Mutants of a minibinder against Drosophila LAMTOR3

The binder covers a helix, a neighbouring strand and the loops around them on the Ragulator complex protein LAMTOR3 homolog of Drosophila melanogaster. In the starting model, the first helix of this 63-residue minibinder lies along the target helix, while its first strand pairs with the target strand through backbone hydrogen bonds. All structures and binding outcomes here are computed, and none comes from an experiment.

Target sequence: MSDDIKKYLDGLLQKVSGLYVIQITDRDGVPLLRVSQEKNVDFALMPSFIPTFTTACDQASKLGLGRNKTIISMYSNYQVVQMNKLPLILTFVGAENCNTGHILALEHQVDGYLEDIKQAVTEA

Starting binder sequence: PTKIERVGNEIFDLFEEAAIKAYGPNSEDSKLKVLILIFEKGEFIFIIRVQDGEVTLKKLLKN

A model of the two together, with the target as the first chain:
């Protein structure tokens, strides 16, 4: 079951040129699924970025603009797109020149699997 | 500064600090250039930091 979901996510990586990583965690940052095309990109995803996203999303949601759902952080050599899909957090990492709009569009394709991903982790 | 500017600066600093924890303060990989906040109602906030550490905030109007 989780192998099928991983194969699907690997396919999404190949649809978007320059996309390095798709990672799905719970709200505490516990990794649930991760696929990658680059050997060393993973180090940016976990110790710092998940709690940062959670804190930032809470702060942004207090601005009177409704709930913050997505944060895009564009660094010199890469970009990180994180989405609040409670109880899950989606994290995408791509090259600085990866098409951000294509990354954003992947949300709908992952949405169809989020319930399956949640069940697969709960049963394990 | 407005509330949006204050909170935007704080969030920008949070993401830059996160990258510094991963790569160190002197790495180009720690340099955050643009932060974009997207809200459930479709509003966007762009936060851009210039090289000398000063922040320029842009707010896009909703669709």

Each mutant is built from and compared with the parent sequence, meaning the best design so far. Mutations always refer to the binder.

1. The F15L/Y23W/K33F mutant is predicted to bind the target less avidly than the parent sequence. Binder Phe15 rests against target Phe49, Thr52, Ala56, Ile71 and Ser73, bridging helix and strand, whereas leucine keeps only a backbone hydrogen bond to target Tyr75. Both new aromatic residues also reach Tyr75. The lost bridge is a plausible cause, though it is not tested alone.

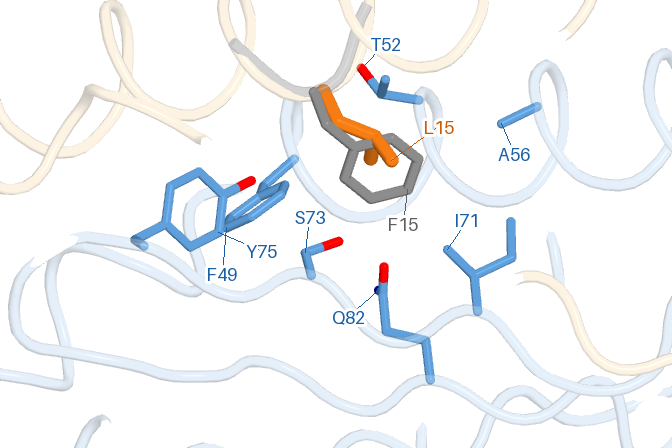
F15L, with the old side chain in gray, the new one in orange, and target residues including Phe49, Thr52 and Ile71 in blue. These views use one predicted model apiece and draw its polar contacts as dashes; the discussion ignores those that don't recur across predictions.

2. Judged against the parent sequence, the Y23R/K31T mutant's predicted hold on the target is neither firmer nor looser. Arginine gives up most of binder Tyr23's contact with target Phe43, Ala44 and Tyr78, and binder Thr31 preserves the backbone pairing with target Ser76. The ring at position 23 seems dispensable here, and the parent sequence stays.

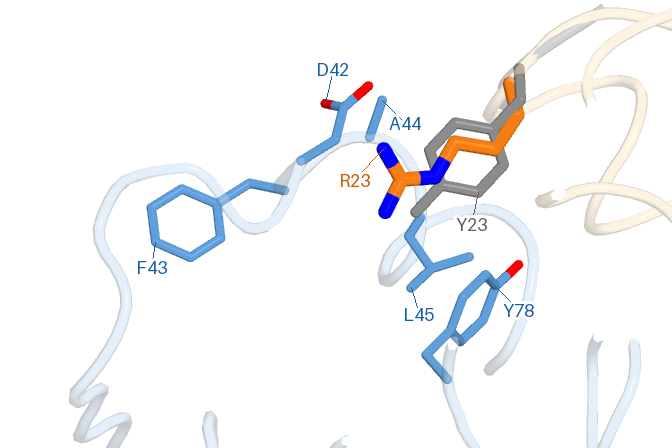
Y23R beside target Phe43, Ala44 and Tyr78.

3. Applied to this binder, I38N/E43Y is predicted to be beneficial for binding. Binder Asn38 loses isoleucine's packing against target Thr70 and Leu104 but retains the backbone hydrogen bonds. Binder Tyr43 settles against target Leu65, which glutamate only grazes, and binder Lys41 joins it. Better cover of this hydrophobic residue may explain the gain. Both mutations enter the parent sequence.

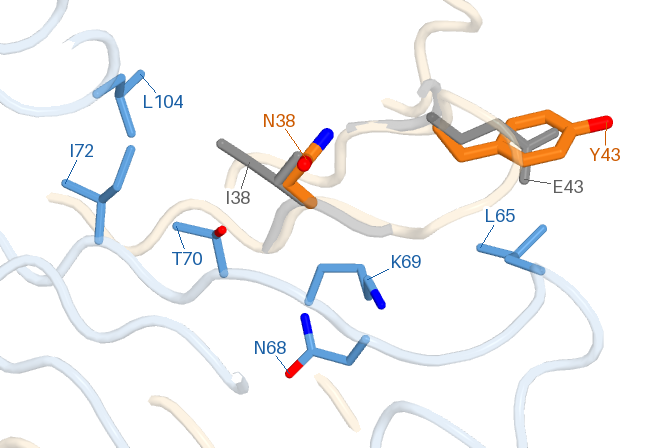
I38N and E43Y with target Leu65, Thr70 and Leu104.

4. The F15V/E28N/S30W/I36Y mutant is expected to bind less avidly than the parent sequence. Binder Val15 scarcely reaches the residues that phenylalanine contacts, and Asn28 drops a hydrogen bond to target Ser76. Binder Trp30 gains target Phe43, Tyr75 and Tyr78, while position 36 keeps its contacts. The added aromatic packing apparently cannot offset the losses.

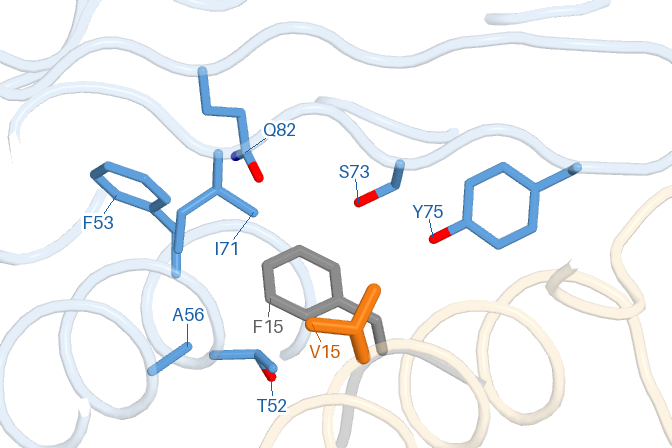
F15V among target Thr52, Ala56, Ile71 and Ser73.

5. Compared with the parent sequence, the A19S/L35Y mutant has a far looser modelled hold. Binder Ser19 touches target Tyr75 as alanine does, but binder Tyr35 loses leucine's contact with target Ile71, and binder Phe15 parts from target Ser73. The tyrosine may be too bulky for this site, although a polar group at position 19 could also be costly.

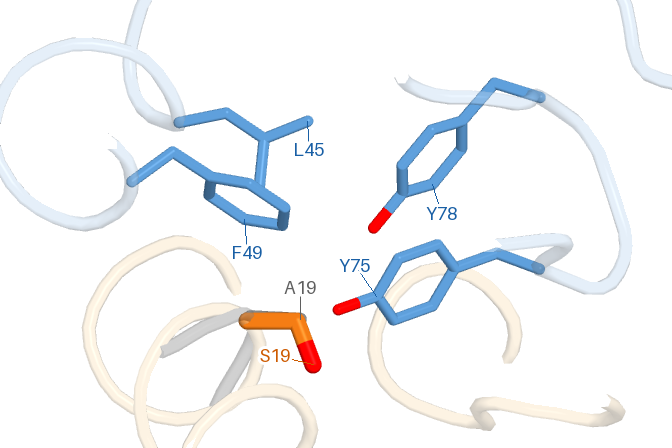
A19S near target Phe49, Tyr75 and Tyr78.

6. The combination Y23W/D29Y/K33F/L37H is predicted to be highly detrimental to binding. The binder shifts on the target, with its Trp23 now against target Phe43, Phe49 and Tyr75. Position 29 loses hydrogen bonds to target Asn77 and Tyr78, position 33 its backbone pairing with target Met74, and position 37 its packing against target Ile71. A disturbed strand pairing probably contributes.

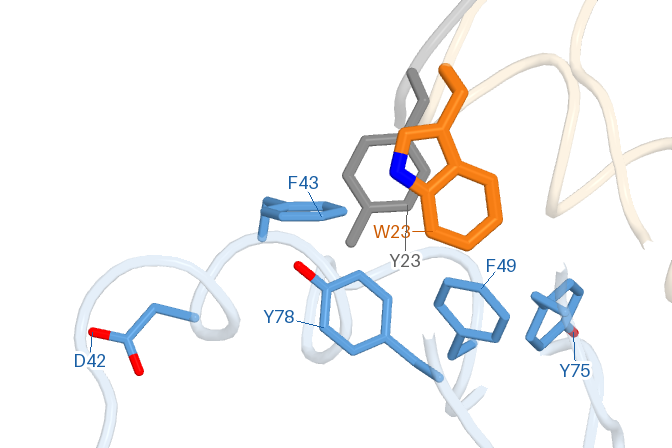
Y23W with target Phe43, Phe49, Tyr75 and Tyr78.

7. The L14Q/A22E/Y23F/S30A mutant is predicted to bind slightly more avidly than the parent sequence. Binder Gln14 hydrogen-bonds to target Gln59, which leucine only brushes. Where alanine meets just target Leu45, binder Glu22 lies along target Met46 through Phe49 and hydrogen-bonds to the backbone and side chain of Ser48. Binder Phe23 adds target Phe43 and Met46, while position 30 stays peripheral. The new polar pairs may supply the small gain, and all four mutations are carried forward.

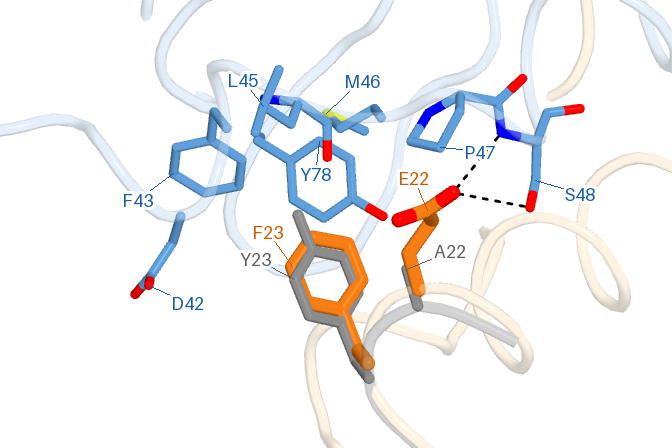
A22E and Y23F beside target Phe43, Met46, Ser48 and Tyr78.

8. Against the new parent sequence, the A19L/K21T/I36V/Y43L mutant's computed hold is far looser. Binder Leu19 reaches beyond target Tyr75 to Leu45, Phe49 and Tyr78, but binder Thr21 leaves target Ser48. Positions 36 and 43 keep their partners. Binder Phe15 loses target Phe53 and Ser73, so the larger residue at 19 may unseat the helix.

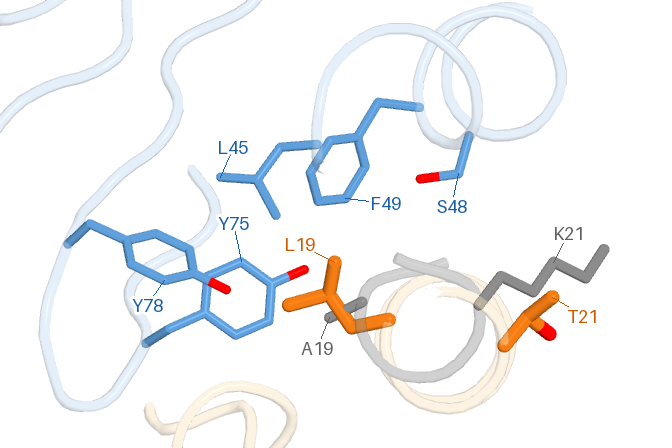
A19L and K21T near target Ser48, Phe49 and Tyr75.

9. Applied to this binder, N38I/R49I is predicted to be neutral for binding. Binder Ile38 regains packing against target Thr70 with the same backbone hydrogen bonds, and position 49 has no lasting target contact in either form. The backbone at 38 seems to matter more than its side chain. Neither mutation is kept.

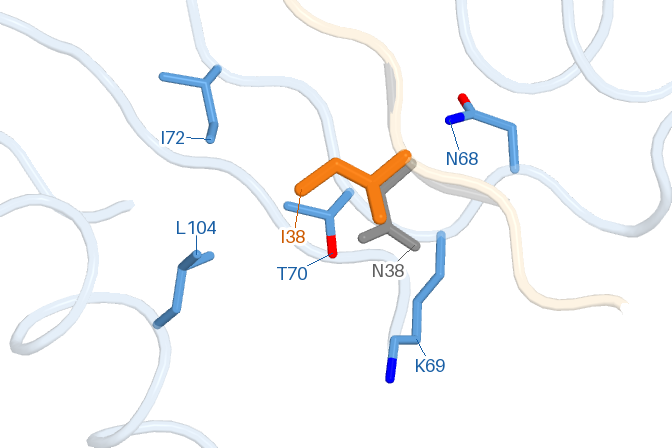
N38I alongside target Asn68, Lys69 and Thr70.

10. The K21L/E22W/F39V/E40W mutant is expected to bind far less avidly than the parent sequence. Binder Trp22 spreads over target Val41, Phe43 and Leu45 but forfeits glutamate's hydrogen bonds to target Ser48, which binder Leu21 hardly reaches. Binder Val39 falls short of target Ala60, and binder Trp40 loses one hydrogen bond to target Arg67. Lost polar anchors and lost packing could both contribute.

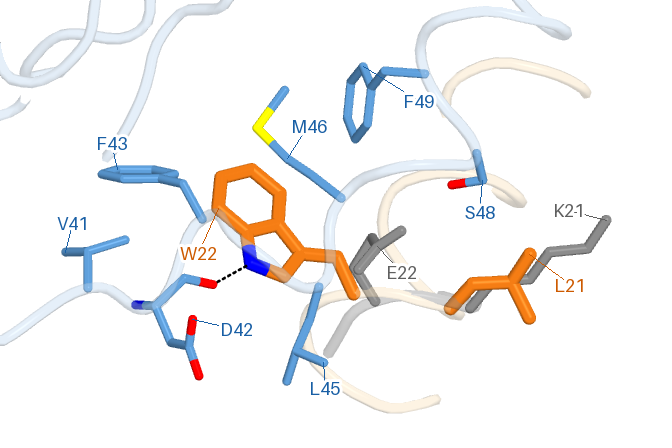
E22W and K21L with target Phe43, Met46, Ser48 and Phe49.

11. Relative to the parent sequence, the F15L/D29W/K33F mutant's predicted hold is looser. Of phenylalanine's packing partners, binder Leu15 retains only target Thr52. Binder Trp29 trades a hydrogen bond to target Asn77 for packing there and on target Phe43, and binder Phe33 adds packing on target Met74 and Tyr75. Again, extra rings elsewhere seem a poor substitute for the one at 15.

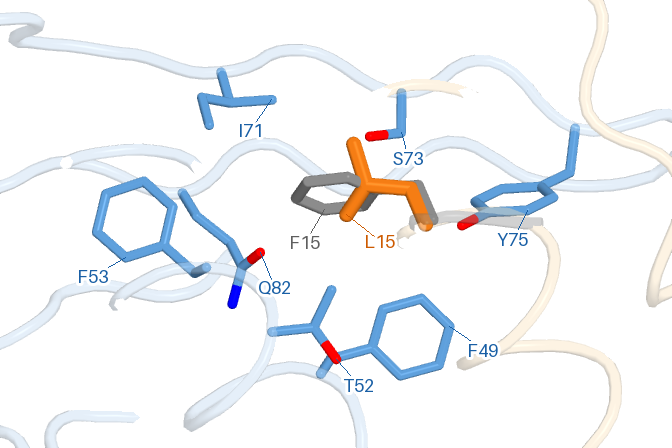
F15L among target Phe49, Thr52, Phe53 and Ile71.

12. Together, F15S/A30L/K41H/L60Y are predicted to be strongly detrimental to binding. Binder Ser15 keeps the backbone hydrogen bond to target Tyr75 but none of the ring's packing, probably leaving a hydrophobic hollow unfilled. Binder His41 draws back from target Leu65 and Gly66, while binder Leu30 and Tyr60 gain target Tyr78 and Leu65, respectively.

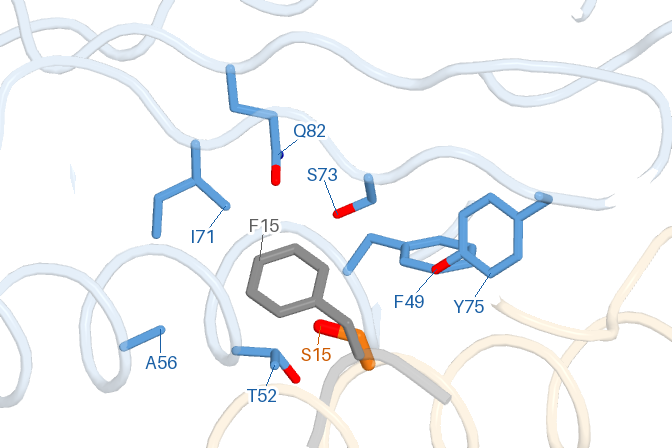
F15S with target Phe49, Thr52, Ile71 and Tyr75.

13. The F15Y/L32A/Y43K mutant is modelled as binding less avidly than the parent sequence. Binder Tyr15 preserves most ring contacts and hydrogen-bonds to target Gln82, but loses target Phe53. Binder Ala32 gives up target Ser73 and Met74, while binder Lys43 still meets target Leu65. The cost could lie in burying a hydroxyl or in shortening residue 32.

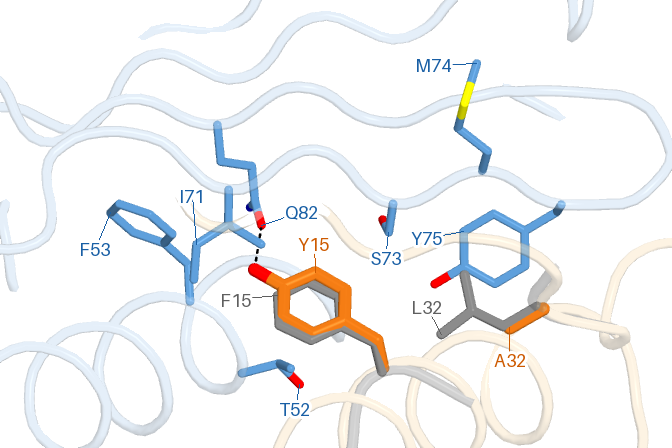
F15Y and L32A near target Phe53, Ser73, Met74 and Gln82.

14. Judged against the parent sequence, the F15L/K31T/L35W/I45V mutant's computed hold is far looser. Binder Leu15 loses the ring's packing, and Trp35, despite its size, makes only glancing contact where leucine sits on target Ile71 and Ser73. Binder Thr31 no longer pairs with target Ser76, and binder Val45 misses target Leu65. These scattered losses probably add up.

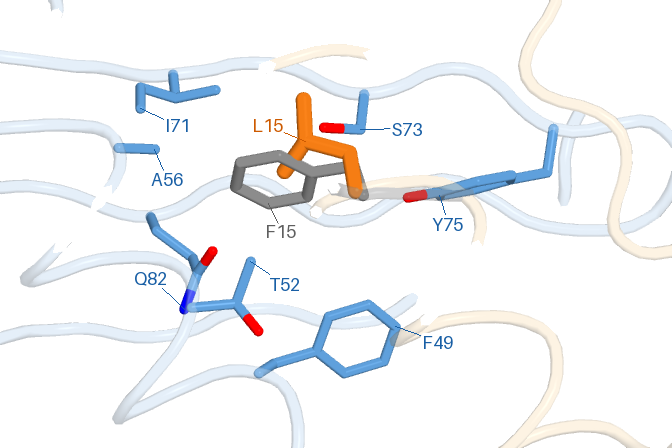
F15L beside target Phe49, Thr52, Ile71 and Ser73.

15. Applied to this binder, A18I/N38S is predicted to leave binding about the same. Binder Ile18 adds target Leu45 to alanine's contacts, and binder Ser38 adds a hydrogen bond to the backbone of target Thr70. Binder Phe15 meanwhile loses target Phe53 and Ser73, so gains and losses may cancel. The parent sequence is retained.

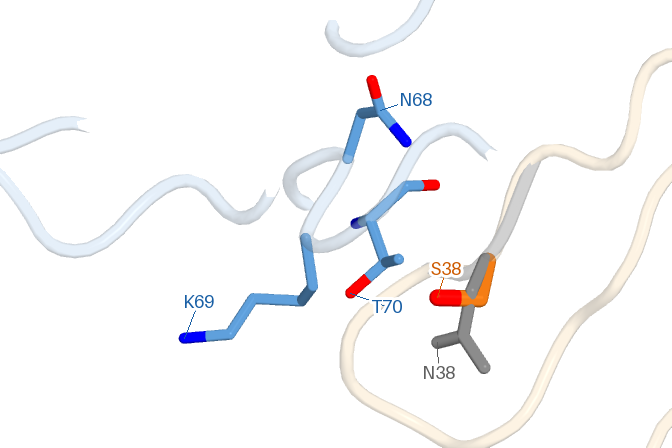
N38S alongside target Asn68, Lys69 and Thr70.

16. The N38I/Y43D/K58E mutant is predicted to bind more avidly than the parent sequence. Binder Ile38 adds packing against target Thr70. Binder Asp43 releases target Leu65, which binder Phe46 and Ile48 now cover, and position 58 stays off the interface. The contacts do not clearly explain the gain. Since N38I is neutral alongside R49I, the two acidic mutations may contribute, perhaps through overall charge. All three are kept.

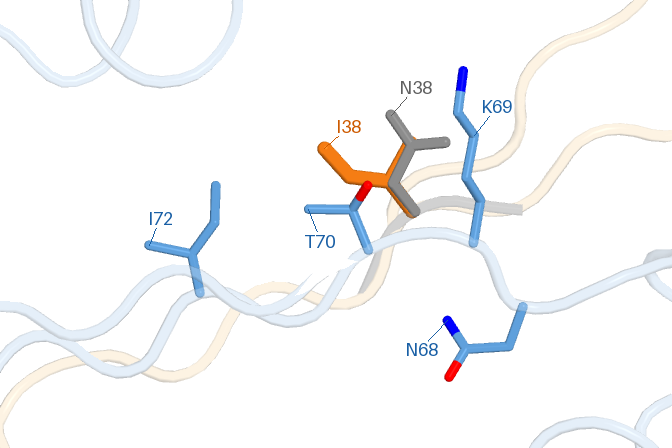
N38I with target Asn68, Lys69, Thr70 and Ile72.

Mutant 16 is the best design overall and is predicted to bind far better than the start. Its net mutations are L14Q, A22E, Y23F, S30A, E43D and K58E.

Final binder sequence: PTKIERVGNEIFDQFEEAAIKEFGPNSEDAKLKVLILIFEKGDFIFIIRVQDGEVTLEKLLKN

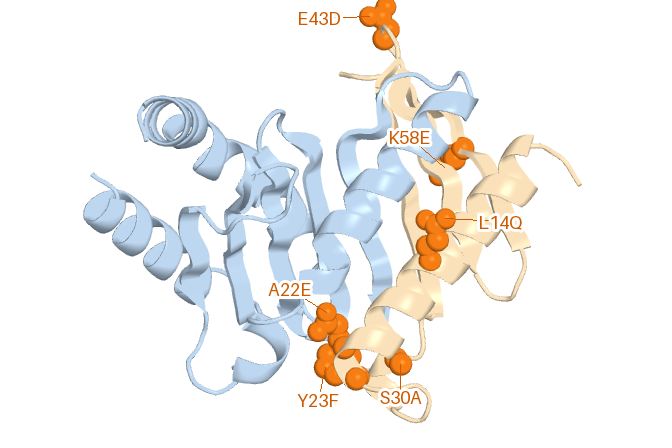
The whole final complex, with the target in pale blue, the binder in pale orange, and side chains that differ from the start as orange spheres.

The predictions favor a binder that grips the target helix and strand together. Binder Phe15 spans the two, contacting target Phe49, Thr52, Phe53, Ile71 and Ser73. Every mutant with leucine, valine, serine or tyrosine there fares worse, although each carries other mutations too. Along the rest of the binder helix, the best model has aliphatic residues at 4, 7 and 11 against the target stretch from Ala56 to Leu63, a small alanine at 19, and hydrogen-bonding side chains at 14 and 22 for target Gln59 and Ser48.

The models also favor intact backbone pairing between binder residues 31 to 40 and target Ser76 to Arg67, with leucines at binder positions 32, 35 and 37 and phenylalanine at 39. Target Leu65 appears to want hydrophobic cover, which need not come from binder position 43, and binder position 38 accepts isoleucine, asparagine or serine. On these predictions, the changes to avoid are replacing binder Phe15, putting a large aromatic residue at 35, and trading the hydrogen bonds of binder Glu22 or Asp29 for bulk.